# Reading an antibody interface with an HPr domain-containing protein

The target is an HPr domain-containing protein from Pseudomonadota.

Target sequence: MGSDTMTYVSEDAAGAGTQAMDRADQLDETPMSAARTLTIVNRKGLHARASAKFVQLAESFDAEITIARDGMTVGGQSIMGLMMLAAGQGTTIDVSAEGREAEAAMQAIADLVANRFGEEC

Starting antibody Fv, numbered sequentially along each chain: VH: EVQLVESGGGLVQPGGSLRLSCAASGFTFSKFWMNWVRQAPGKGLEWVGEIKPKMNVLTTHYAESVKGRFTISRDDSKNSLYLQMNSLKTEDTAVYYCARLHVYSLFDDSEDAYKSPWGQGTTVTVSS VL: DIVMTQTPLSLSVTPGQPASISCKSSQSLQRSGQKIKLNWVLQKPGQSPQRLIYEVSNRSSGVPDRFSGSGSGTDFTLKISRVEAEDVGVYYCMQLRGDKTFGQGTKLEIK

A model of the two together, with the target as the first chain:
């Protein structure tokens, strides 16, 4: 039984964030990957307008964004893909980000979702 | 009347420092990615770096040639973009432009989103 | 870094004749579901740069329709159907997919 679903949670409790301290030539102190599970809180969920705002925000970061729900994984650049997740109010999505702006992208996406994609309900 | 006006250029010795400013007007500065681009005498255009808006957590990126020596910052309350240049080298001699380079048609439907203003530039000369 | 390579680096054109400038990227500028972030910039003598074309083929406001852009993937072209004296300057392609990079520039002159 092969599963094409990948779900994981970023482990921020590692506590070993000083591993780069001895390398004078290291310029990258920002995590290259991030993962979070986010709860959909707006009434309409990931409908067309919300999905468009998600894509627009994701495109502004130098990071590859992927989203998974119920065994389906889609790219963060695909409005159609996001809508196909059928993520309604109260459901969760698993968001992954890879790249030099992964942490910044994840935080911005989390804020957008928590703010109901700018919708009143 | 979208405008970008650079200032702070001048003559400086190798190893010195200089801070450039860019005053923006005629658009909502806080919504836009801002860039520094330079042009050495008789040469082509070279991107120096960018700073993204607060919604992108003020993320910065730099060309490899300036990484670790230059720092870009912005003050949205003053509609101002800055370039702090340290450890200057003769190869940093150039005209420095501030510019909006991206089109944000999906972010903003206004005509401002389609504009791509450049300033007139400020000259930095690094020489002994 | 994505390297942008322009050819030719210099053009000398009789007024009224067409001109064509090639720009090749070291890797694809395509991102699924997004517009390709490839711009053309003109720097006229003694002036600041100005954008001519954005997202491969869209003319900026005020740019004459004798200018057209095309391309996809790694290969892009700027065409001028009939060169005029006011078209003199240096043309740069520029990618905005990653850390921004310019081509070397193509100097257009009238002969």
């Amino acid at each position: 039984m092969g599963s094409d679903t990948m779900t994981y949670v970023s482990e921020d409790a590692a506590g070993a964030g000083t591993q780069a301290m001895d390398r004078a030539d290291q310029l990258d102190e920002t995590p290259m990957s991030a993962a979070r599970t986010l709860t959909i809180v707006n009434r309409k969920g990931l409908h067309a307008r919300a999905s468009a705002k998600f894509v627009q925000l994701a495109e502004s970061f130098d990071a590859e964004i992927t989203i998974a729900r119920d065994g389906m994984t889609v790219g963060g650049q695909s409005i159609m893909g996001l809508m196909m997740l059928a993520a309604g109010q109260g459901t969760t999505i698993d968001v992954s980000a890879e790249g030099r702006e992964a942490e910044a992208a994840m935080q911005a996406i989390a804020d957008l979702v928590a703010n109901r994609f700018g919708e009143e309900c | 009347e979208v405008q970008l006006v650079e200032s702070g250029g001048g003559l400086v010795q190798p190893g010195g420092s200089l801070r450039l400013s860019c005053a923006a007007s005629g658009f909502t500065f806080s919504k836009f990615w801002m860039n520094w681009v330079r042009q050495a005498p008789g040469k082509g255009l070279e991107w120096v770096g960018e700073i993204k808006p607060k919604m992108n957590v003020l993320t910065t990126h730099y060309a490899e040639s300036v990484k670790g020596r230059f720092t870009i910052s912005r003050d949205d309350s003053k509609n101002s973009l800055y370039l702090q240049m340290n450890s200057l080298k003769t190869e940093d001699t150039a005209v420095y432009y501030c510019a909006r380079l991206h089109v944000y048609s999906l972010f903003d439907d206004s005509e401002d989103a389609y504009k791509s203003p450049w300033g007139q530039g400020t000259t930095v000369t690094v020489s002994s | 870094d994505i390297v942008m390579t322009q050819t030719p680096l210099s053009l000398s054109v009789t007024p009224g004749q067409p001109a064509s400038i090639s720009c090749k990227s070291s890797q694809s500028l395509q991102r699924s579901g997004q517009k390709i972030k490839l711009n053309w910039v003109l720097q006229k003598p003694g002036q600041s740069p100005q954008r001519l074309i954005y997202e491969v083929s869209n003319r900026s406001s005020g740019v004459p329709d004798r200018f057209s852009g095309s391309g996809s993937g790694t290969d892009f072209t700027l065409k001028i159907s009939r060169v005029e004296a006011e078209d003199v300057g240096v043309y740069y392609c520029m990618q905005l997919r990653g850390d921004k990079t310019f081509g070397q520039g193509t100097k257009l002159e009238i002969k």

Every structure and binding effect described here is computed, and none has been measured.

## Light CDR1 and heavy CDR3

Round 1 makes the swap light Q34R, at a glutamine that rests against target E59 and Q77. Predicted affinity rises, and this variant becomes the parent, the best design so far and the base for further swaps. The arginine still touches target Q77 and hydrogen-bonds to the backbone of target E59 and A63, while light R31 gains a salt bridge to target E64. Arginine's length and hydrogen-bond donors probably suit these backbone oxygens.

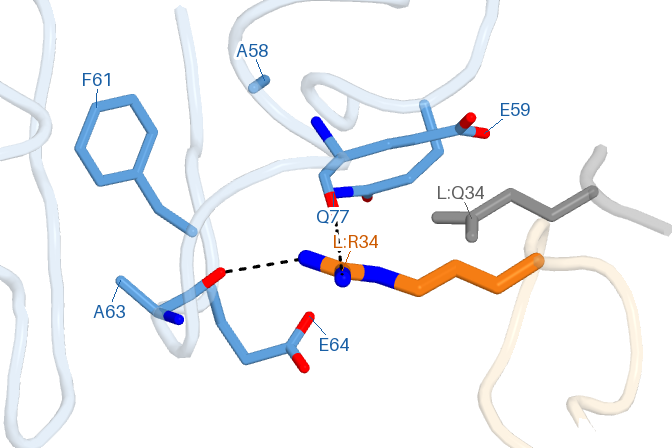
Light Q34R near target E59, A63 and Q77, with the old side chain gray, the new one orange and target residues blue. Throughout, dashed lines are the polar contacts of just the one model drawn; a bond that most other predictions lack is treated as absent in the text.

Round 2 tries heavy D108E, at a CDR3 aspartate with no lasting target contact. The prediction is essentially level, so the parent stays. Glutamate finds no partner either.

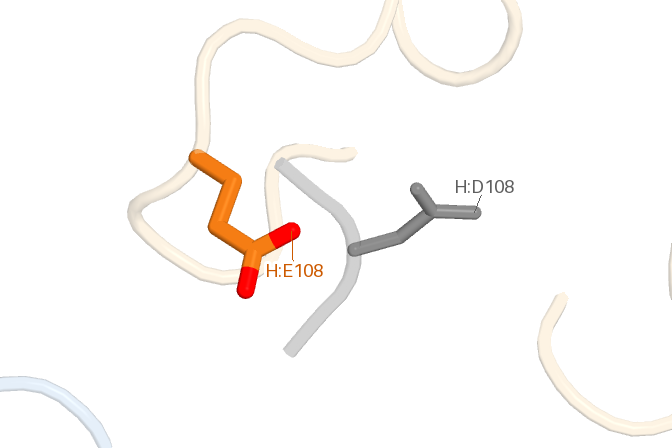
Heavy D108E, with the old binder laid onto the new pose and no target residue close enough to draw.

## Around target R100 and S60

In round 3, light D99Q replaces a CDR3 aspartate that forms a salt bridge with target R100. The variant comes out behind in the prediction and is dropped. Glutamine only grazes that arginine, and heavy H61 loses its hydrogen bond to it. The lost charge, the extra length or both could be responsible.

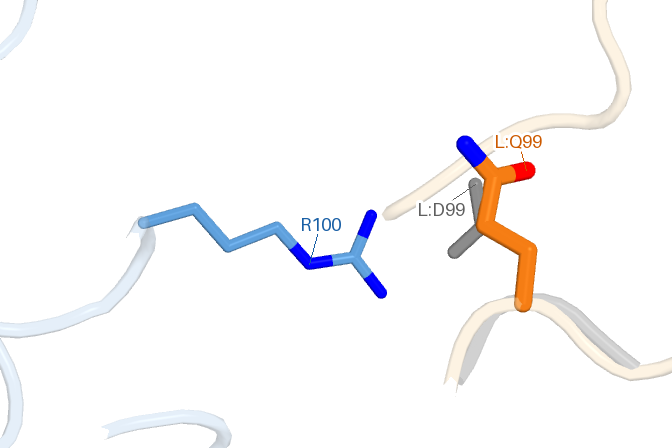
Light D99Q beside target R100, with the old binder laid onto the new pose.

Round 4 brings heavy W33F, where the CDR1 tryptophan lies against target S60 at the end of a helix. This one comes out ahead in the prediction and joins the parent. Phenylalanine touches the same serine. The smaller ring may fit more comfortably, though the contacts alone do not explain the gain.

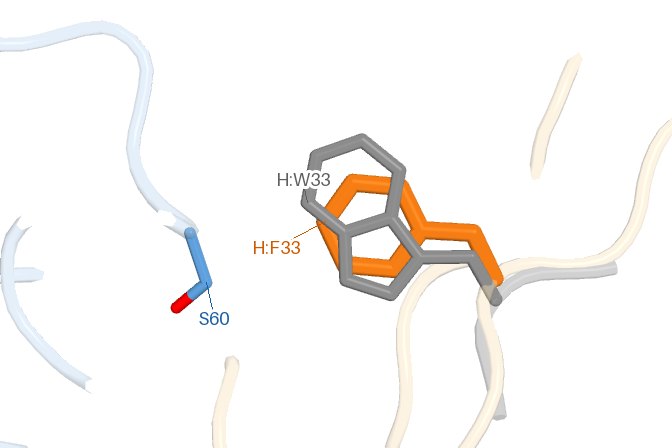
Heavy W33F beside target S60.

Round 5 combines heavy F33R + light G98A. The phenylalanine leans on target S60, and the glycine just brushes target R100. Predicted affinity falls, and neither swap is kept. The arginine hydrogen-bonds to the backbone of target S60, while the alanine has no steady contact. Heavy Y104 leaves target S60, light R31 loses a salt bridge to target D62, and light R34 loses a hydrogen bond to the backbone of target F61. These losses may outweigh the new bond, but neither swap can be singled out.

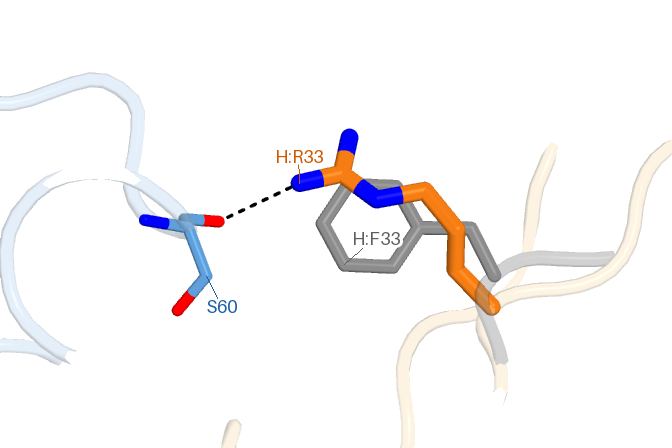
Heavy F33R beside target S60.

Heavy K52R, in round 6, alters a CDR2 lysine that hydrogen-bonds to the backbone of target S60 and lies along target E101 in a salt bridge. Predicted affinity falls sharply, so lysine stays. Arginine keeps both polar interactions, but loses the close packing and brings its positive charge near target R100. Repulsion and a bulkier tip are plausible causes.

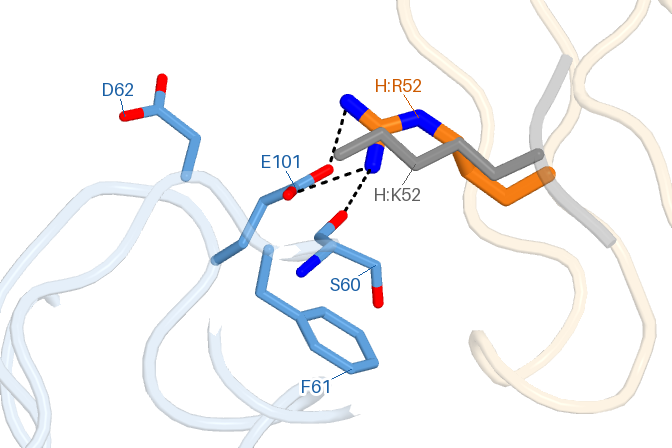
Heavy K52R among target S60, F61, D62 and E101.

Round 7 tests heavy F33I + light G98P, again replacing the ring against target S60 and the glycine near target R100. The pair lands far behind in the prediction and is discarded. Isoleucine hardly reaches the serine. Proline meets target D62, and its backbone hydrogen-bonds to target R100, but the links from light R31 to target D62 and light R34 to target F61 vanish again. Losing the flat ring, stiffening the light loop or both may be the cost.

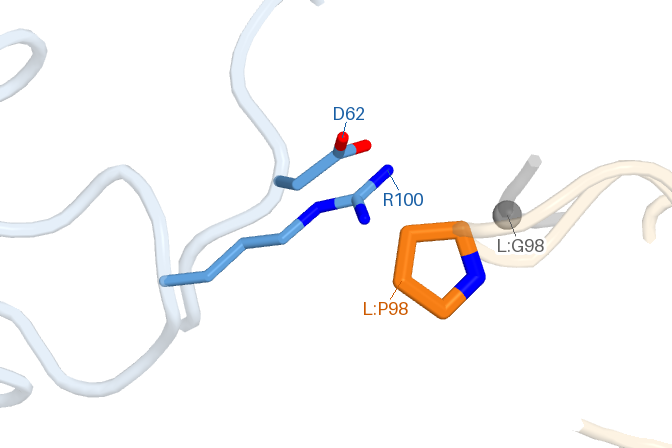
Light G98P near target D62 and R100.

## Along the target helix from K53 to S60

Round 8 makes heavy N56G + light S32G. The asparagine hydrogen-bonds to the side chain and backbone of target S60 and sits against target F61, while the light serine skims target Q77. Predicted affinity falls, and the parent stands. Heavy G56 only brushes target D111, and light G32 has no stable partner. Some neighbors gain contacts, but heavy V57 and T59 leave target A104 and E101. The missing asparagine bonds are a likely cause, though the pairing leaves that open.

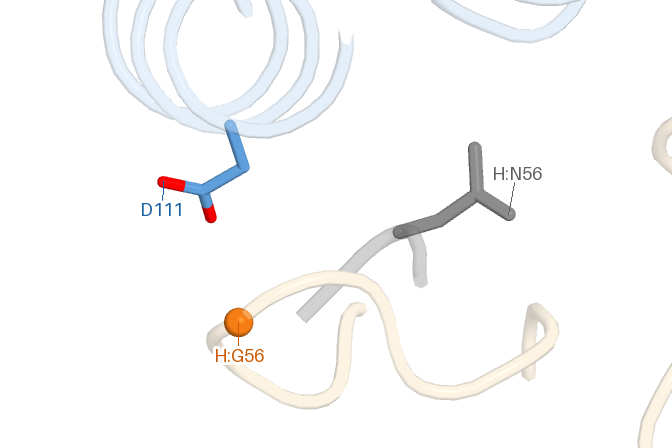
Heavy N56G and target D111, with the old binder laid onto the new pose.

In round 9, heavy L106V shortens a CDR3 leucine resting on target Q56. Predicted affinity holds about steady, and leucine is retained. The pose shifts, with valine touching target Q56 and S60, which suggests that either hydrophobic shape can serve.

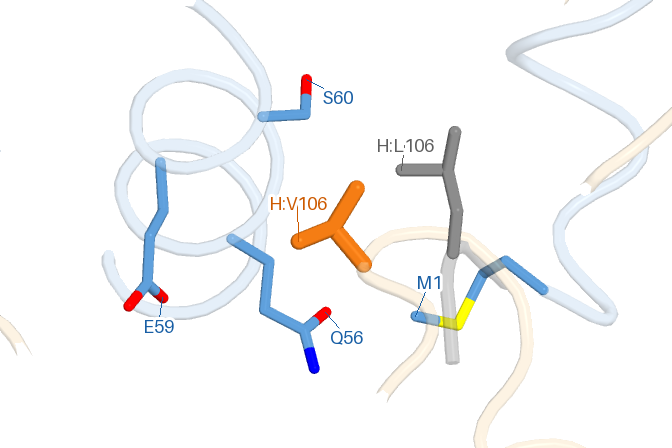
Heavy L106V near target Q56, E59 and S60, with the old binder laid onto the new pose.

Round 10 pairs heavy F107W + light D99F, changing a ring that lies against target K53 and the aspartate bridged to target R100. The prediction puts this variant far behind, and it is set aside. Tryptophan makes only glancing contact with target Q56, and the new phenylalanine meets target R100 without a salt bridge. Heavy V57 moves from target A104 to A108, and heavy T59 and H61 lose packing contacts. Added bulk at either site could be disturbing the fit.

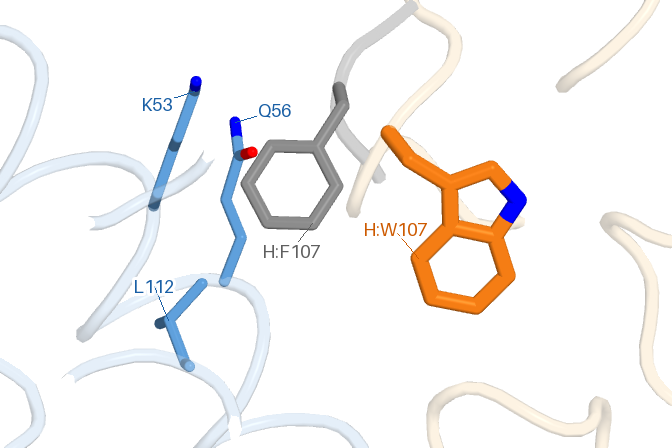
Heavy F107W with target K53, Q56 and L112.

## The target loops facing the light chain

Round 11 tries heavy K31Y + light R34G. The lysine has no regular partner, whereas the arginine hydrogen-bonds to the backbone of target E59, F61 and A63. Predicted affinity falls, leaving the parent unchanged. Tyrosine finds no partner either, and the glycine backbone bonds to target Q77 in a shifted pose. Light R31 trades its salt bridge with target D62 for some of the vacated backbone bonds, and light R97 pairs with target E64. This rearrangement apparently falls short of replacing light R34, although the heavy swap may also contribute.

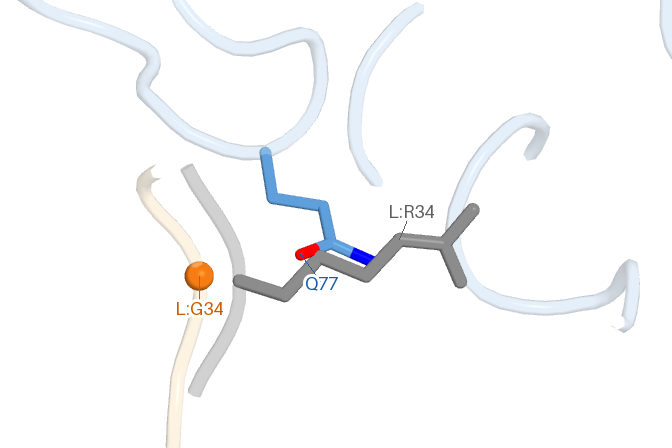
Light R34G beside target Q77, with the old binder laid onto the new pose.

Round 12 makes heavy M34I + light D99N, at a methionine without steady target contact and the aspartate paired with target R100. The prediction is roughly a tie, and neither swap is adopted. Isoleucine stays out of contact, while asparagine hydrogen-bonds to target R100. Unless the heavy swap masks a loss, a neutral polar group of aspartate's size seems sufficient.

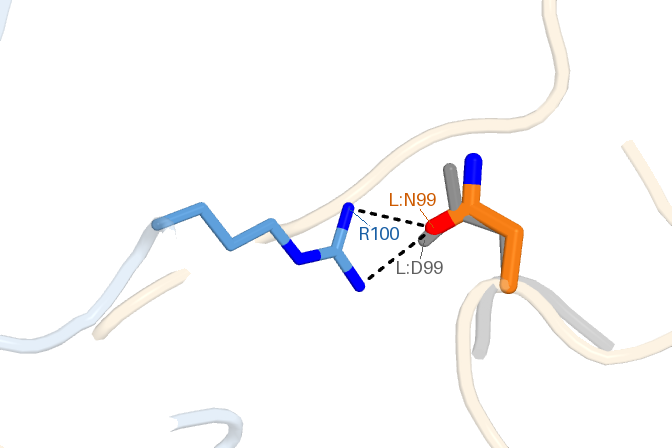
Light D99N beside target R100.

In round 13, light D99E lengthens that same partner of target R100 by one carbon. It comes out behind in the prediction and is not kept. The salt bridge survives, but the pose shifts. Taken with glutamine and asparagine, this suggests that length matters more than charge here.

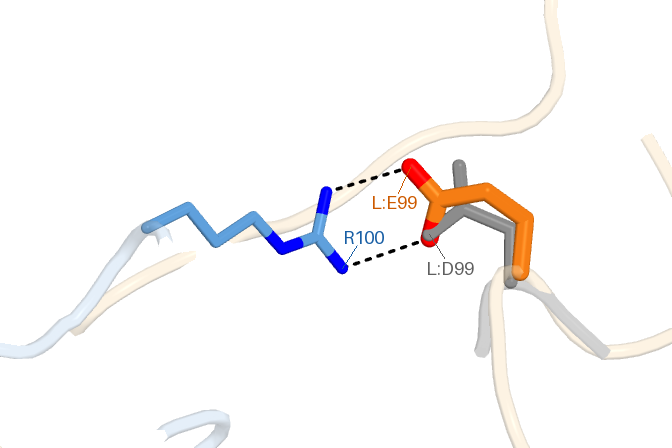
Light D99E beside target R100, with the old binder laid onto the new pose.

Round 14 replaces the salt-bridging aspartate through light D99Y. Predicted affinity falls steeply, so aspartate remains. Tyrosine lies against target R100, while heavy V57 loses target A104 and heavy Y104 loses target S60. A large ring probably crowds a site suited to a short polar group.

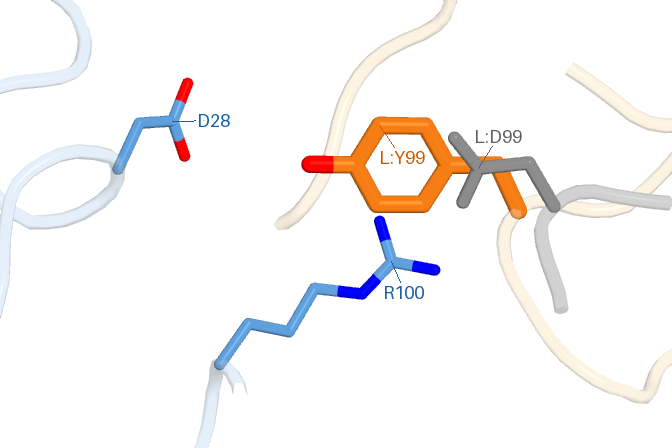
Light D99Y with target D28 and R100.

## Heavy CDR2 and its surroundings

Round 15 combines heavy M55I + heavy S105I. The methionine contacts target L57, and the serine is at the edge of contact with target Q56. Predicted affinity rises, and both swaps enter the parent. Each isoleucine makes much the same contact as its predecessor, so the contacts do not explain the gain. A less flexible hydrophobic side chain may suit target L57, but neither swap is tested alone.

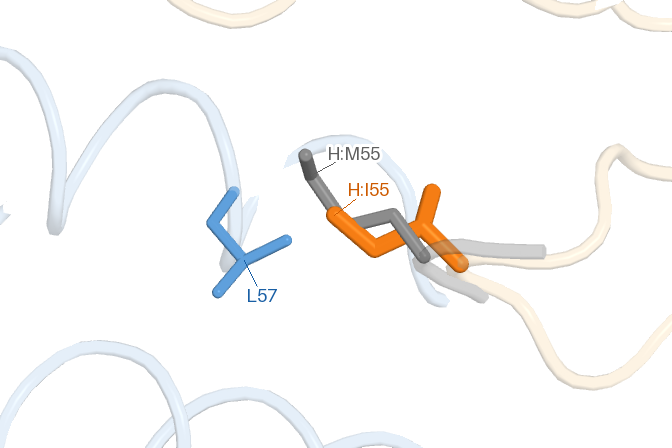
Heavy M55I beside target L57.

Round 16 tries heavy L58Y, at a leucine with no persistent target contact. Predicted affinity hardly moves, and the parent is retained. Tyrosine does not engage the target either, which probably explains the indifference.

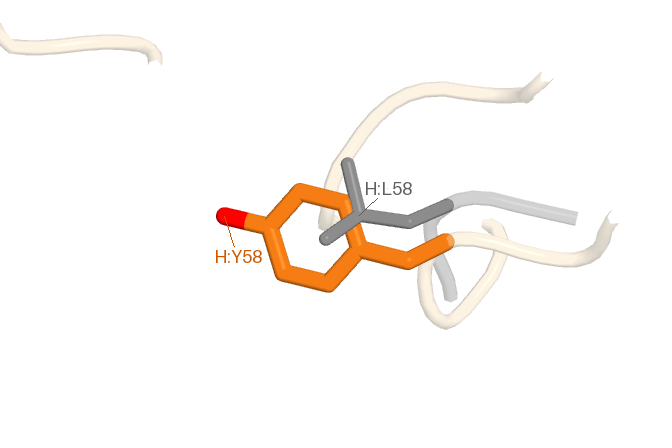
Heavy L58Y, with no target residue close enough to draw.

## What the target asks of a binder

The best design overall comes from round 15 and carries light Q34R + heavy W33F + heavy M55I + heavy S105I. It finishes far ahead of the start in the prediction, with a confidently modelled interface.

Its sequence: VH: EVQLVESGGGLVQPGGSLRLSCAASGFTFSKFFMNWVRQAPGKGLEWVGEIKPKINVLTTHYAESVKGRFTISRDDSKNSLYLQMNSLKTEDTAVYYCARLHVYILFDDSEDAYKSPWGQGTTVTVSS VL: DIVMTQTPLSLSVTPGQPASISCKSSQSLQRSGRKIKLNWVLQKPGQSPQRLIYEVSNRSSGVPDRFSGSGSGTDFTLKISRVEAEDVGVYYCMQLRGDKTFGQGTKLEIK

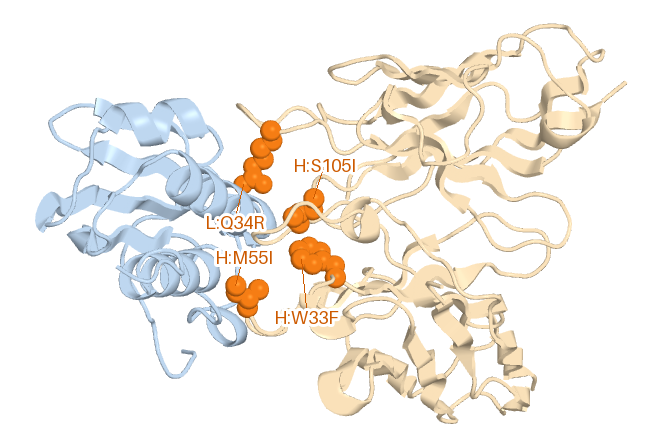
The whole final complex, with the target pale blue, the binder pale orange and side chains that differ from the start as orange spheres.

The predictions favor a close fit around target S60, with phenylalanine at heavy 33, a hydrogen-bonding asparagine at heavy 56, and a lysine at heavy 52 that also pairs with target E101. Along the same helix they favor hydrophobic cover: heavy I55 on target L57 (tested only together with heavy I105), leucine or valine at heavy 106 on target Q56, and heavy F107 on target K53.

On the light chain, they favor arginine at 34 to reach the backbone around target A63, alongside light R31, which pairs with target D62 and E64. Target R100 is best met by a short polar residue at light 99, aspartate or perhaps asparagine, supported by framework residue heavy H61.

They argue against longer or aromatic side chains at light 99 and against arginine at heavy 52. With less certainty, because those swaps come in pairs, they also discourage removing the ring at heavy 33, enlarging heavy F107, replacing light G98, or putting glycine at heavy 56 or light 34.